Substitutions in an antibody Fv against a Cyanophyceae mobilization protein

The target was a mobilization protein from Cyanophyceae, possibly a single domain of it: MSISRPKRIVVYVSEAEAKAIKQAAKPTKSASFLRRLGLCPPPVLVSHRDLYSHLSRLNKALADLGERYAATAPDSLLQDLRELHQSNLEIQRTLTPVIQGEDNYDHQDG

Starting Fv, with the heavy chain (HC) and light chain (LC) each numbered sequentially: VH: QVQLQESGPGLVKPSETLSLTCTVSGFSISNYNGHWVRQAPGKGLEWLGVIDKKGSTYYNTPFTSRLTISVDTSKNQFSLKLSSVTAADTAVYYCARGDHITLDHWGQGTLVTVSS VL: EIVLTQSPDFQSVTPKEKVTITCRASQSVVFYLHWYQQKPDQSPKLLIKHAKRLESGIPSRFSGSGSGTDFTLTINSLEAEDAATYYCQQDFNDPLTFGQGTKLEIK

Co-folded model of the target and the binder:
């Protein structure tokens, strides 16, 4: 069943903006492209700094779990906990330059 | 009976390659990681590197360009080559085995002196 | 690289007394810290793994404690055979690193 669309929204754009919108919309029509963007729910945003913080909390939980059982747990379990902890730290390492870049832009703009 | 024994020349000339072999018995080296650690006279322990069960090697940063660790599973041996040695490389060299965690068995160590 | 700093560098102790050696890490090693004993002209011997777990065959007068960055090796009643150099070691991060050592002598 096709949807009727009797309403119109008018947007005034420069010639350069019109060309850019048409190019970004390809292969679709500009109106369909703009409607899709306007109706798209905003993505769930987790900032790079928030992700870094979540990984820190996870690593604290892994450490606390291992410390609780360090005297009795199998060595292989303690090694698995280490590997998970190190994997999370590697993710944090890749986030550091991204967060640093975001902080530099924020300071620059004031 | 788990044993590790280092062997190789005790004297090496500057700029040459230090070469040591660790012969193990009482276990198969293919089931453990093989480590090299050294101790300069009167100094502490310095970890050099490891060859893991899969044959992958990991070296301490100052040695990445000069150090090669290899394994010969048919002879139950693993080896160290350290190129371009200087007097600073004079030390007792230990081989050790590890599983996932610790250096639980060590060789007796062999003194290697770098001197003209 | 994680730097391990032991304290003291040297200690002269009376038999039967309690001895405490500390190891401080430049960043957290969680509980991945191990203690070794090295007697003169011998190779190191593993005493304690994972901060607190006594290795098989090690006398019960040895114990370990701590987590994170601050660790302690304790000898509850020193014996003459305990005269040695003690090292802490971490394997949480590569490269594996050792403390500088603590030498114990008998008075």
């Amino acid at each position: 069943m096709s949807i009727s669309r009797p309403k119109r929204i008018v947007v005034y754009v420069s010639e350069a903006e019109a060309k850019a919108i048409k190019q970004a919309a390809k292969p679709t029509k500009s109106a369909s492209f703009l409607r899709r963007l306007g109706l798209c729910p905003p993505p769930v945003l987790v900032s790079h700094r928030d992700l870094y913080s979540h990984l820190s909390r996870l690593n604290k939980a892994l450490a606390d779990l291992g410390e609780r059982y360090a005297a009795t747990a199998p060595d292989s379990l303690l090694q698995d906990l280490r590997e998970l902890h190190q994997s999370n730290l590697e993710i944090q390492r890749t986030l550091t330059p991204v967060i640093q870049g975001e902080d530099n832009y924020d300071h620059q703009d004031g | 009976q788990v044993q590790l024994q280092e062997s190789g020349p005790g004297l090496v000339k500057p700029s040459e390659t230090l070469s040591l072999t660790c012969t193990v018995s009482g276990f198969s080296i293919s089931n453990y990681n093989g480590h090299w650690v050294r101790q300069a006279p009167g100094k502490g322990l310095e970890w050099l590197g490891v060859i893991d069960k899969k044959g992958s090697t990991y070296y301490n940063t100052p040695f990445t360009s000069r150090l090669t660790i290899s394994v010969d599973t048919s002879k139950n041996q693993f080896s160290l080559k350290l190129s371009s040695v200087t007097a600073a490389d004079t030390a007792v060299y230990y081989c050790a085995r590890g599983d996932h965690i610790t250096l639980d068995h060590w060789g007796q160590g062999t003194l290697v002196t770098v001197s003209s | 690289e994680i730097v391990l700093t032991q304290s003291p560098d040297f200690q002269s102790v009376t038999p039967k007394e309690k001895v405490t050696i500390t190891c401080r890490a430049s960043q957290s090693v969680v509980f991945y810290l191990h203690w070794y004993q090295q007697k003169p002209d011998q190779s190191p011997k593993l005493l304690i793994k994972h901060a607190k777990r006594l290795e098989s065959g090690i006398p019960s007068r040895f114990s370990g404690s701590g987590s994170g960055t601050d660790f302690t090796l304790t000898i509850n009643s020193l014996e003459a055979e305990d005269a040695a150099t003690y090292y802490c070691q971490q394997d949480f991060n590569d490269p594996l690193t050792f403390g500088q050592g603590t030498k114990l002598e008998i008075k």

Every structure and outcome below came from computational prediction, and none was measured in an assay.

The first candidate carried LC D94E, in CDR-L3, where the aspartate only grazed target R82. It was predicted to be a hit comparable to the starting design. The glutamate also stayed at the margin of target R82, so a longer acid apparently offered little. A like-charge approach between HC D99 and target D75 disappeared without evident benefit. The starting Fv remained the working design.

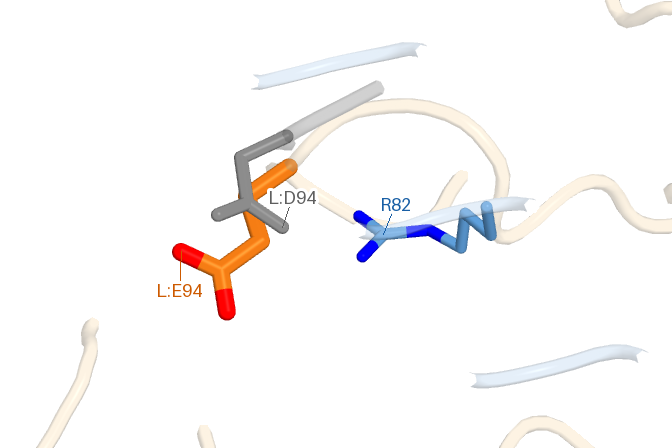
LC D94E beside target R82, with the old side chain in gray, the new one in orange and the target in blue. In every panel, a dashed line is a polar contact in that particular model; a bond that most other predictions lack is treated as absent in the text.

Next came LC N93S/D94Y. LC N93 had hydrogen-bonded to target Q86, while LC D94 lay at the edge of target R82. The variant's predicted grip on the target was tighter than before. LC S93 only brushed target R82 and Q86, and LC Y94 had no consistent contact, but LC H50 in CDR-L2 gained packing against target D75 and a hydrogen bond to target Q79. The benefit may have come from a small shift in how the Fv sat, and it could not be assigned to either substitution alone. Both entered the working design.

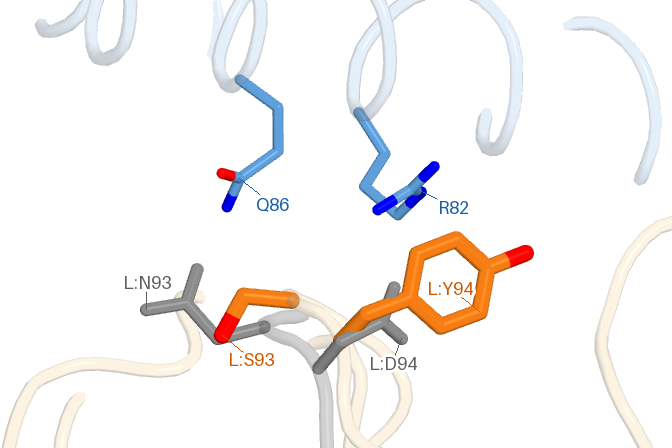
LC N93S/D94Y with target R82 and Q86.

LC F31V shrank a CDR-L1 side chain that had rested against target G66, E67 and L78. In the prediction, this amounted to an upgrade to binding. The valine kept target G66 and E67 and exchanged target L78 for A70. LC K52 also came to lie against target A71, although LC H50 lost its hydrogen bond to target Q79. Glycine and alanine make a shallow patch on a helix, and a compact valine probably let the neighboring loops settle closer to it. The substitution was kept.

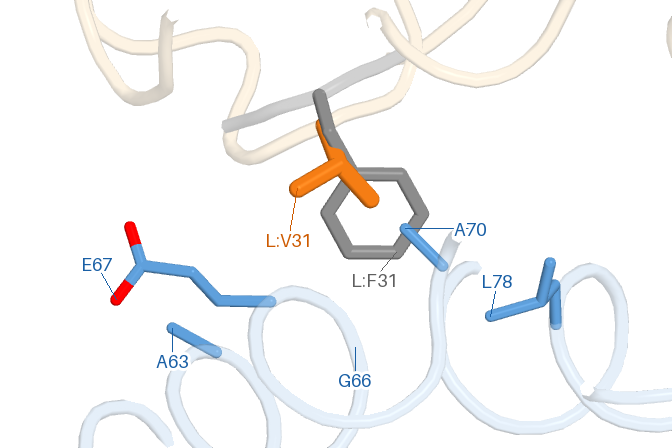
LC F31V with target A63, G66, E67, A70 and L78.

HC N33D/LC D91H changed both chains. HC N33, in CDR-H1, had no lasting contact with the target, and LC D91, in CDR-L3, hydrogen-bonded through its backbone to target R82. With this pair, the Fv was predicted to rank above the working design as a binder. HC D33 still had no steady partner, and LC H91 kept the backbone bond. Elsewhere, HC I101 gained packing against target L78, and LC F92 lost its packing against target R82. The contacts at the substituted sites did not explain the gain, and neither change was tried alone. Both were carried forward.

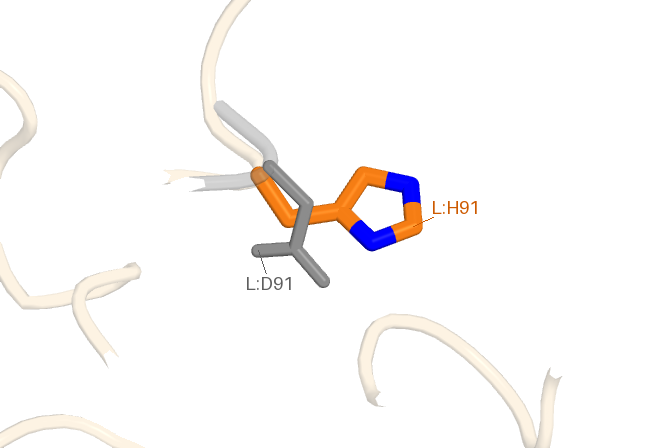
LC D91H, with no target residue near enough to be drawn.

LC R53F replaced a CDR-L2 arginine that hydrogen-bonded to the backbone of target A70, A71 and A73, lay against target A71 and formed a salt bridge with target D75. Built into the working design, the substitution loosened predicted binding. The phenylalanine rested on target A70, A71 and T72 but made none of the polar contacts, and HC I101 came away from target L78. Backbone carbonyls exposed at the end of a helix, with an aspartate nearby, suit a positively charged hydrogen-bond donor, and ring packing probably could not make up for its loss. The arginine stayed.

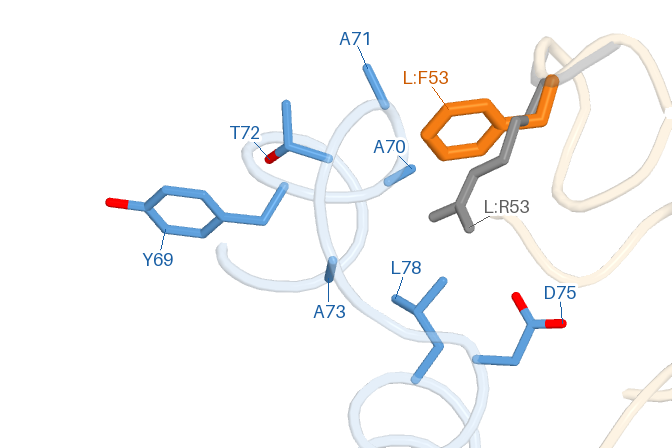
LC R53F with target Y69, A70, A71, T72, A73, D75 and L78.

LC F92W enlarged an aromatic residue in CDR-L3. The phenylalanine had lain against target H85, Q86 and L89, with its backbone hydrogen-bonded to target R82 and Q86. This candidate was predicted to be a far weaker hit than the working design. The tryptophan contacted target A63, R82 and H85, hydrogen-bonded to that histidine and kept the backbone bond to target R82, but it lost target Q86 and L89. Contacts also shifted at LC V30, LC V31 and HC I101. The larger ring seemed not to fit the original site and to have disturbed the wider interface. It was not kept.

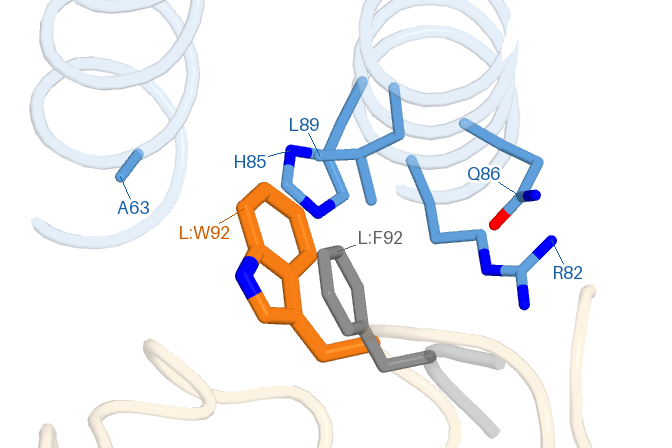
LC F92W with target A63, R82, H85, Q86 and L89.

LC V30P/R53W altered the CDR-L1 valine that touched target A63 and the arginine that engaged target D75 and the loop backbone before it. The variant's modelled grip was looser than before. LC P30 still touched target A63, whereas LC W53 lay against target A71 and T72 without the hydrogen bonds or salt bridge. LC K52 lost target A71, and LC F92 regained packing against target R82. The resemblance to LC R53F pointed to the missing arginine as the likely cause, though the proline could have contributed. Both were dropped.

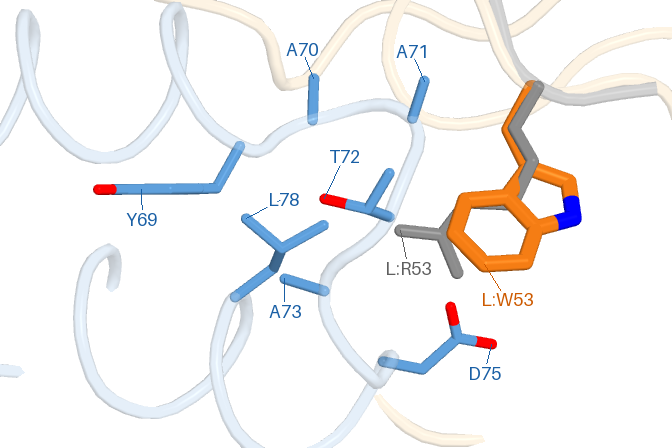
LC R53W with target Y69, A70, A71, T72, A73, D75 and L78.

HC H100G/LC S93K followed. HC H100, in CDR-H3, had packed against target D75, S76 and Q79 and hydrogen-bonded to that glutamine, while LC S93 had only skimmed target R82 and Q86. The pair read as a downgrade to computed binding. HC G100 was left with a glancing contact to target R82, LC K93 remained as peripheral as the serine, and HC I101 picked up target R82. Removing the histidine side chain plausibly explained the loss, although a lysine near the target's arginine may also have been unfavorable. The working design was unchanged.

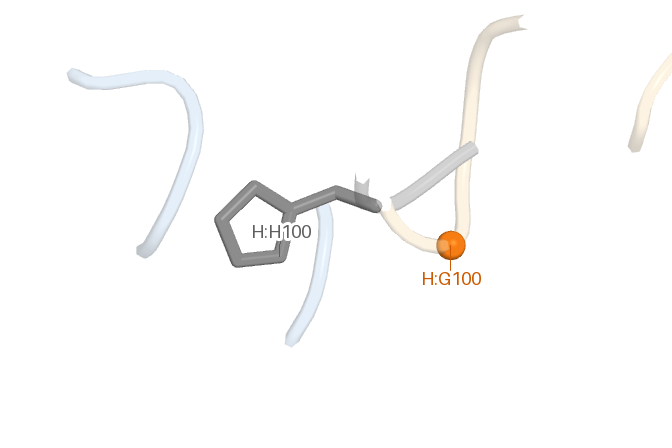
HC H100G, with the old binder laid onto the new pose and no target residue near enough to be drawn.

HC S56G/I101P combined a CDR-H2 position that had no stable target contact with the CDR-H3 isoleucine that lay against target L78 and Q79. With these substitutions, the Fv was expected to rank below the working design as a binder. HC G56 gained no contact, and HC P101 touched target Q79 and R82 but not L78. LC H50 lost a hydrogen bond to target D75, and HC D99 no longer sat near that aspartate. Proline may have constrained the loop while offering less hydrophobic reach, but its effect could not be separated from that of the glycine. Neither was retained.

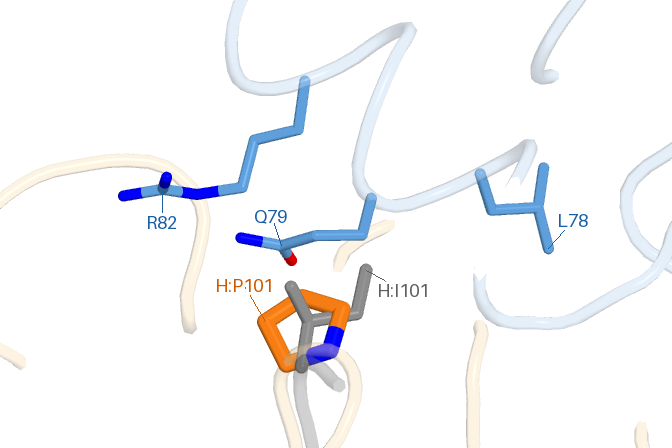
HC I101P with target L78, Q79 and R82.

LC V31F put phenylalanine back where the valine contacted target G66, E67 and A70. Introduced into the working design, it loosened modelled binding. The ring kept those contacts and added target L78. However, LC Y32 lost its own packing against that leucine, LC K52 lost target A71, and the framework residue LC S67 lost target E67. Together with the earlier LC F31V result, this suggested that the ring gained contact at the expense of its neighbors. The valine stayed.

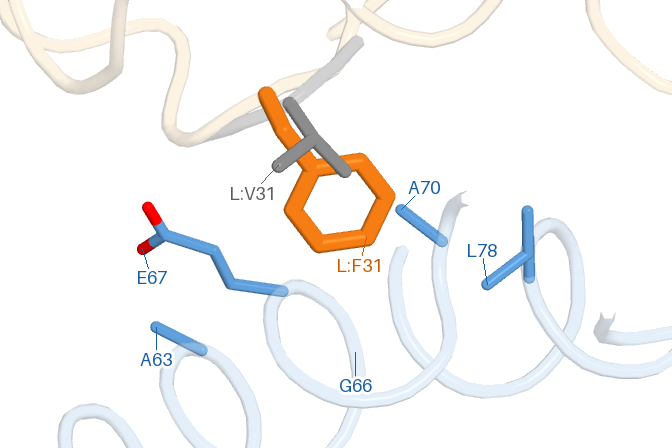
LC V31F with target A63, G66, E67, A70 and L78.

LC F92N put a small amide in place of the ring that rested on target H85, Q86 and L89. The candidate was computed to be a weaker hit than the working design. The asparagine preserved the backbone bonds to target R82 and Q86 and added a side-chain hydrogen bond to that glutamine, but the packing was gone. With no contact changes elsewhere, the likely cost was the loss of nonpolar contact along the helix. The substitution was set aside.

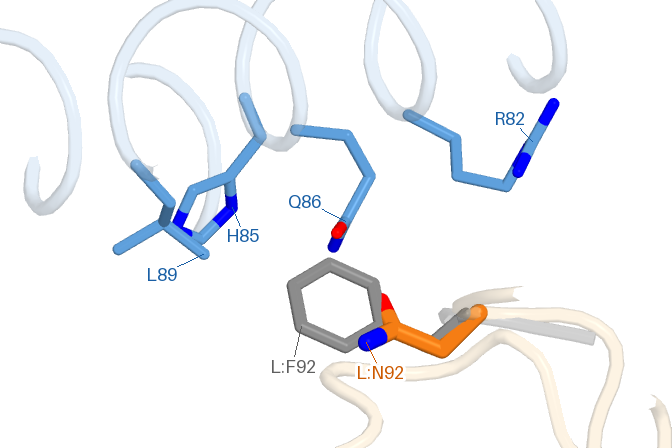
LC F92N with target R82, H85, Q86 and L89.

LC V31Y/F92V changed both the valine lying on target G66, E67 and A70 and the phenylalanine lying on target H85, Q86 and L89. The variant's predicted grip was far looser than before. The complex could not be modelled reliably, so no new contacts could be assigned. Other candidates suggested that added bulk at LC position 31 and loss of the ring at LC position 92 could each have been costly, but their shares here were unknown. The pair was not carried forward.

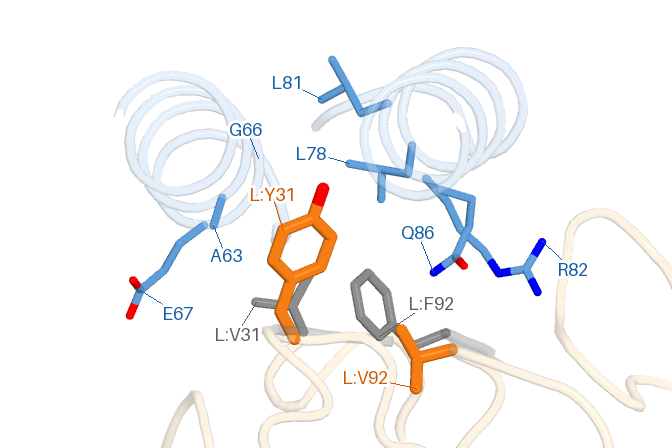
LC V31Y/F92V with target A63, G66, E67, L78, L81, R82 and Q86.

LC R53K/Y94P replaced the arginine that bonded to target D75 and the backbone of target A70, A71 and A73, along with a tyrosine that now grazed target R82. The pair came out as neutral for predicted binding. LC K53 kept the salt bridge, the packing against target A71 and the bond to the backbone of target A73, while LC P94 stayed marginal. LC K49 gained packing against target D75, LC H50 lost its hydrogen bond there, and HC I101 traded target L78 for R82. Unlike the aromatic replacements, lysine retained a positive charge and could still donate to the loop backbone, which probably sufficed. The working design was left as it was.

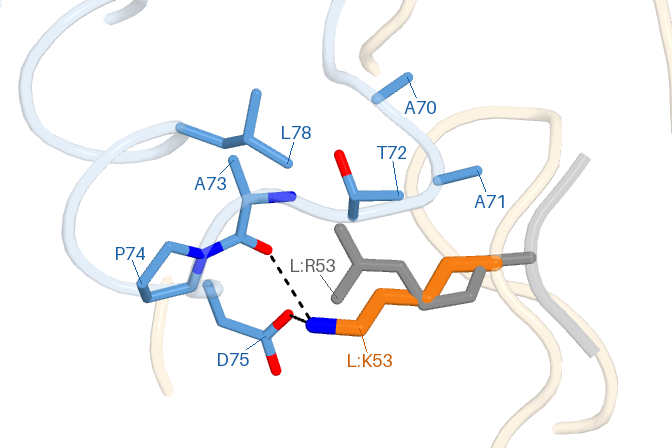
LC R53K with target A70, A71, T72, A73, P74, D75 and L78.

LC H91W enlarged a residue whose contact was a hydrogen bond from its backbone to target R82. With it, the Fv was predicted to rank alongside the working design as a binder. The tryptophan made the same bond, HC I101 again moved from target L78 to R82, and HC D99 drew away from target D75. A contact made through the main chain probably left room for different side chains. The histidine was retained.

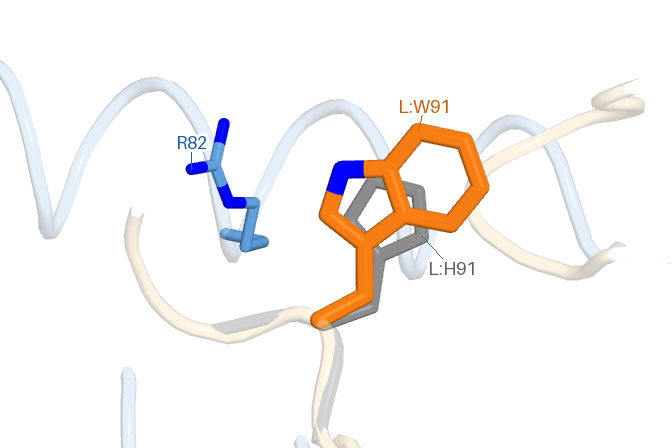
LC H91W with target R82.

LC F92E placed an acid where the phenylalanine had covered target H85, Q86 and L89. Engineered into the working design, it was predicted to loosen binding. The glutamate kept the backbone bonds to target R82 and Q86 and hydrogen-bonded to target H85 and Q86, but did not replace the packing. LC Y32 also lost its bond to the backbone of target R82, and HC I101 shifted from target L78 to R82. As with asparagine, added polar bonds appeared to be a poor exchange for the ring. The phenylalanine stayed.

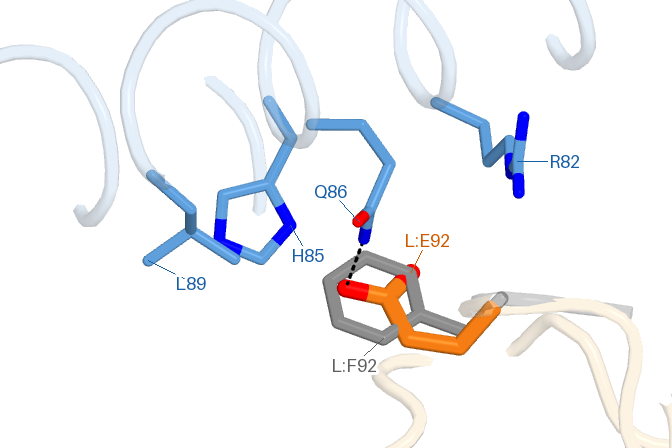
LC F92E with target R82, H85, Q86 and L89.

The best design overall carried HC N33D and LC F31V/D91H/N93S/D94Y. It ranked far above the start in predicted binding, and its interface was modelled with moderate confidence.

Its sequence was: VH: QVQLQESGPGLVKPSETLSLTCTVSGFSISNYDGHWVRQAPGKGLEWLGVIDKKGSTYYNTPFTSRLTISVDTSKNQFSLKLSSVTAADTAVYYCARGDHITLDHWGQGTLVTVSS VL: EIVLTQSPDFQSVTPKEKVTITCRASQSVVVYLHWYQQKPDQSPKLLIKHAKRLESGIPSRFSGSGSGTDFTLTINSLEAEDAATYYCQQHFSYPLTFGQGTKLEIK

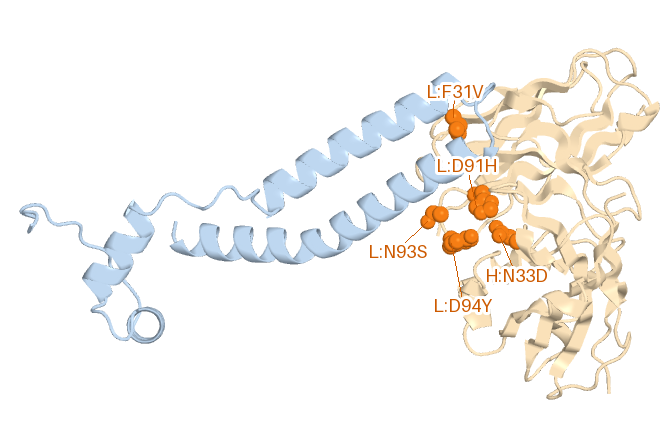
The whole final complex, with the target in pale blue, the binder in pale orange and the side chains that differ from the start as orange spheres.

Against this target, the predictions favored an interface carried mainly by the light chain. LC position 92 did best with phenylalanine against target H85, Q86 and L89. LC position 53 called for a positively charged donor facing target D75 and the backbone of the preceding loop, with arginine retained and lysine tolerated in a paired substitution. LC position 31 favored compact valine over phenylalanine on the shallow patch at target G66, E67 and A70. Around these, LC Y32 engaged target L78 and R82, and LC K49 and H50 engaged target D75, though none of them was varied.

On the heavy chain, the predictions supported keeping HC H100 and I101 against the helix from target D75 to Q79, on the evidence of paired substitutions only. LC positions 91 and 94, whose side chains made little contact, accepted varied residues. The changes to avoid were aromatic residues at LC position 31 or 53, tryptophan or a polar residue at LC position 92, and probably glycine at HC position 100 or proline at HC position 101.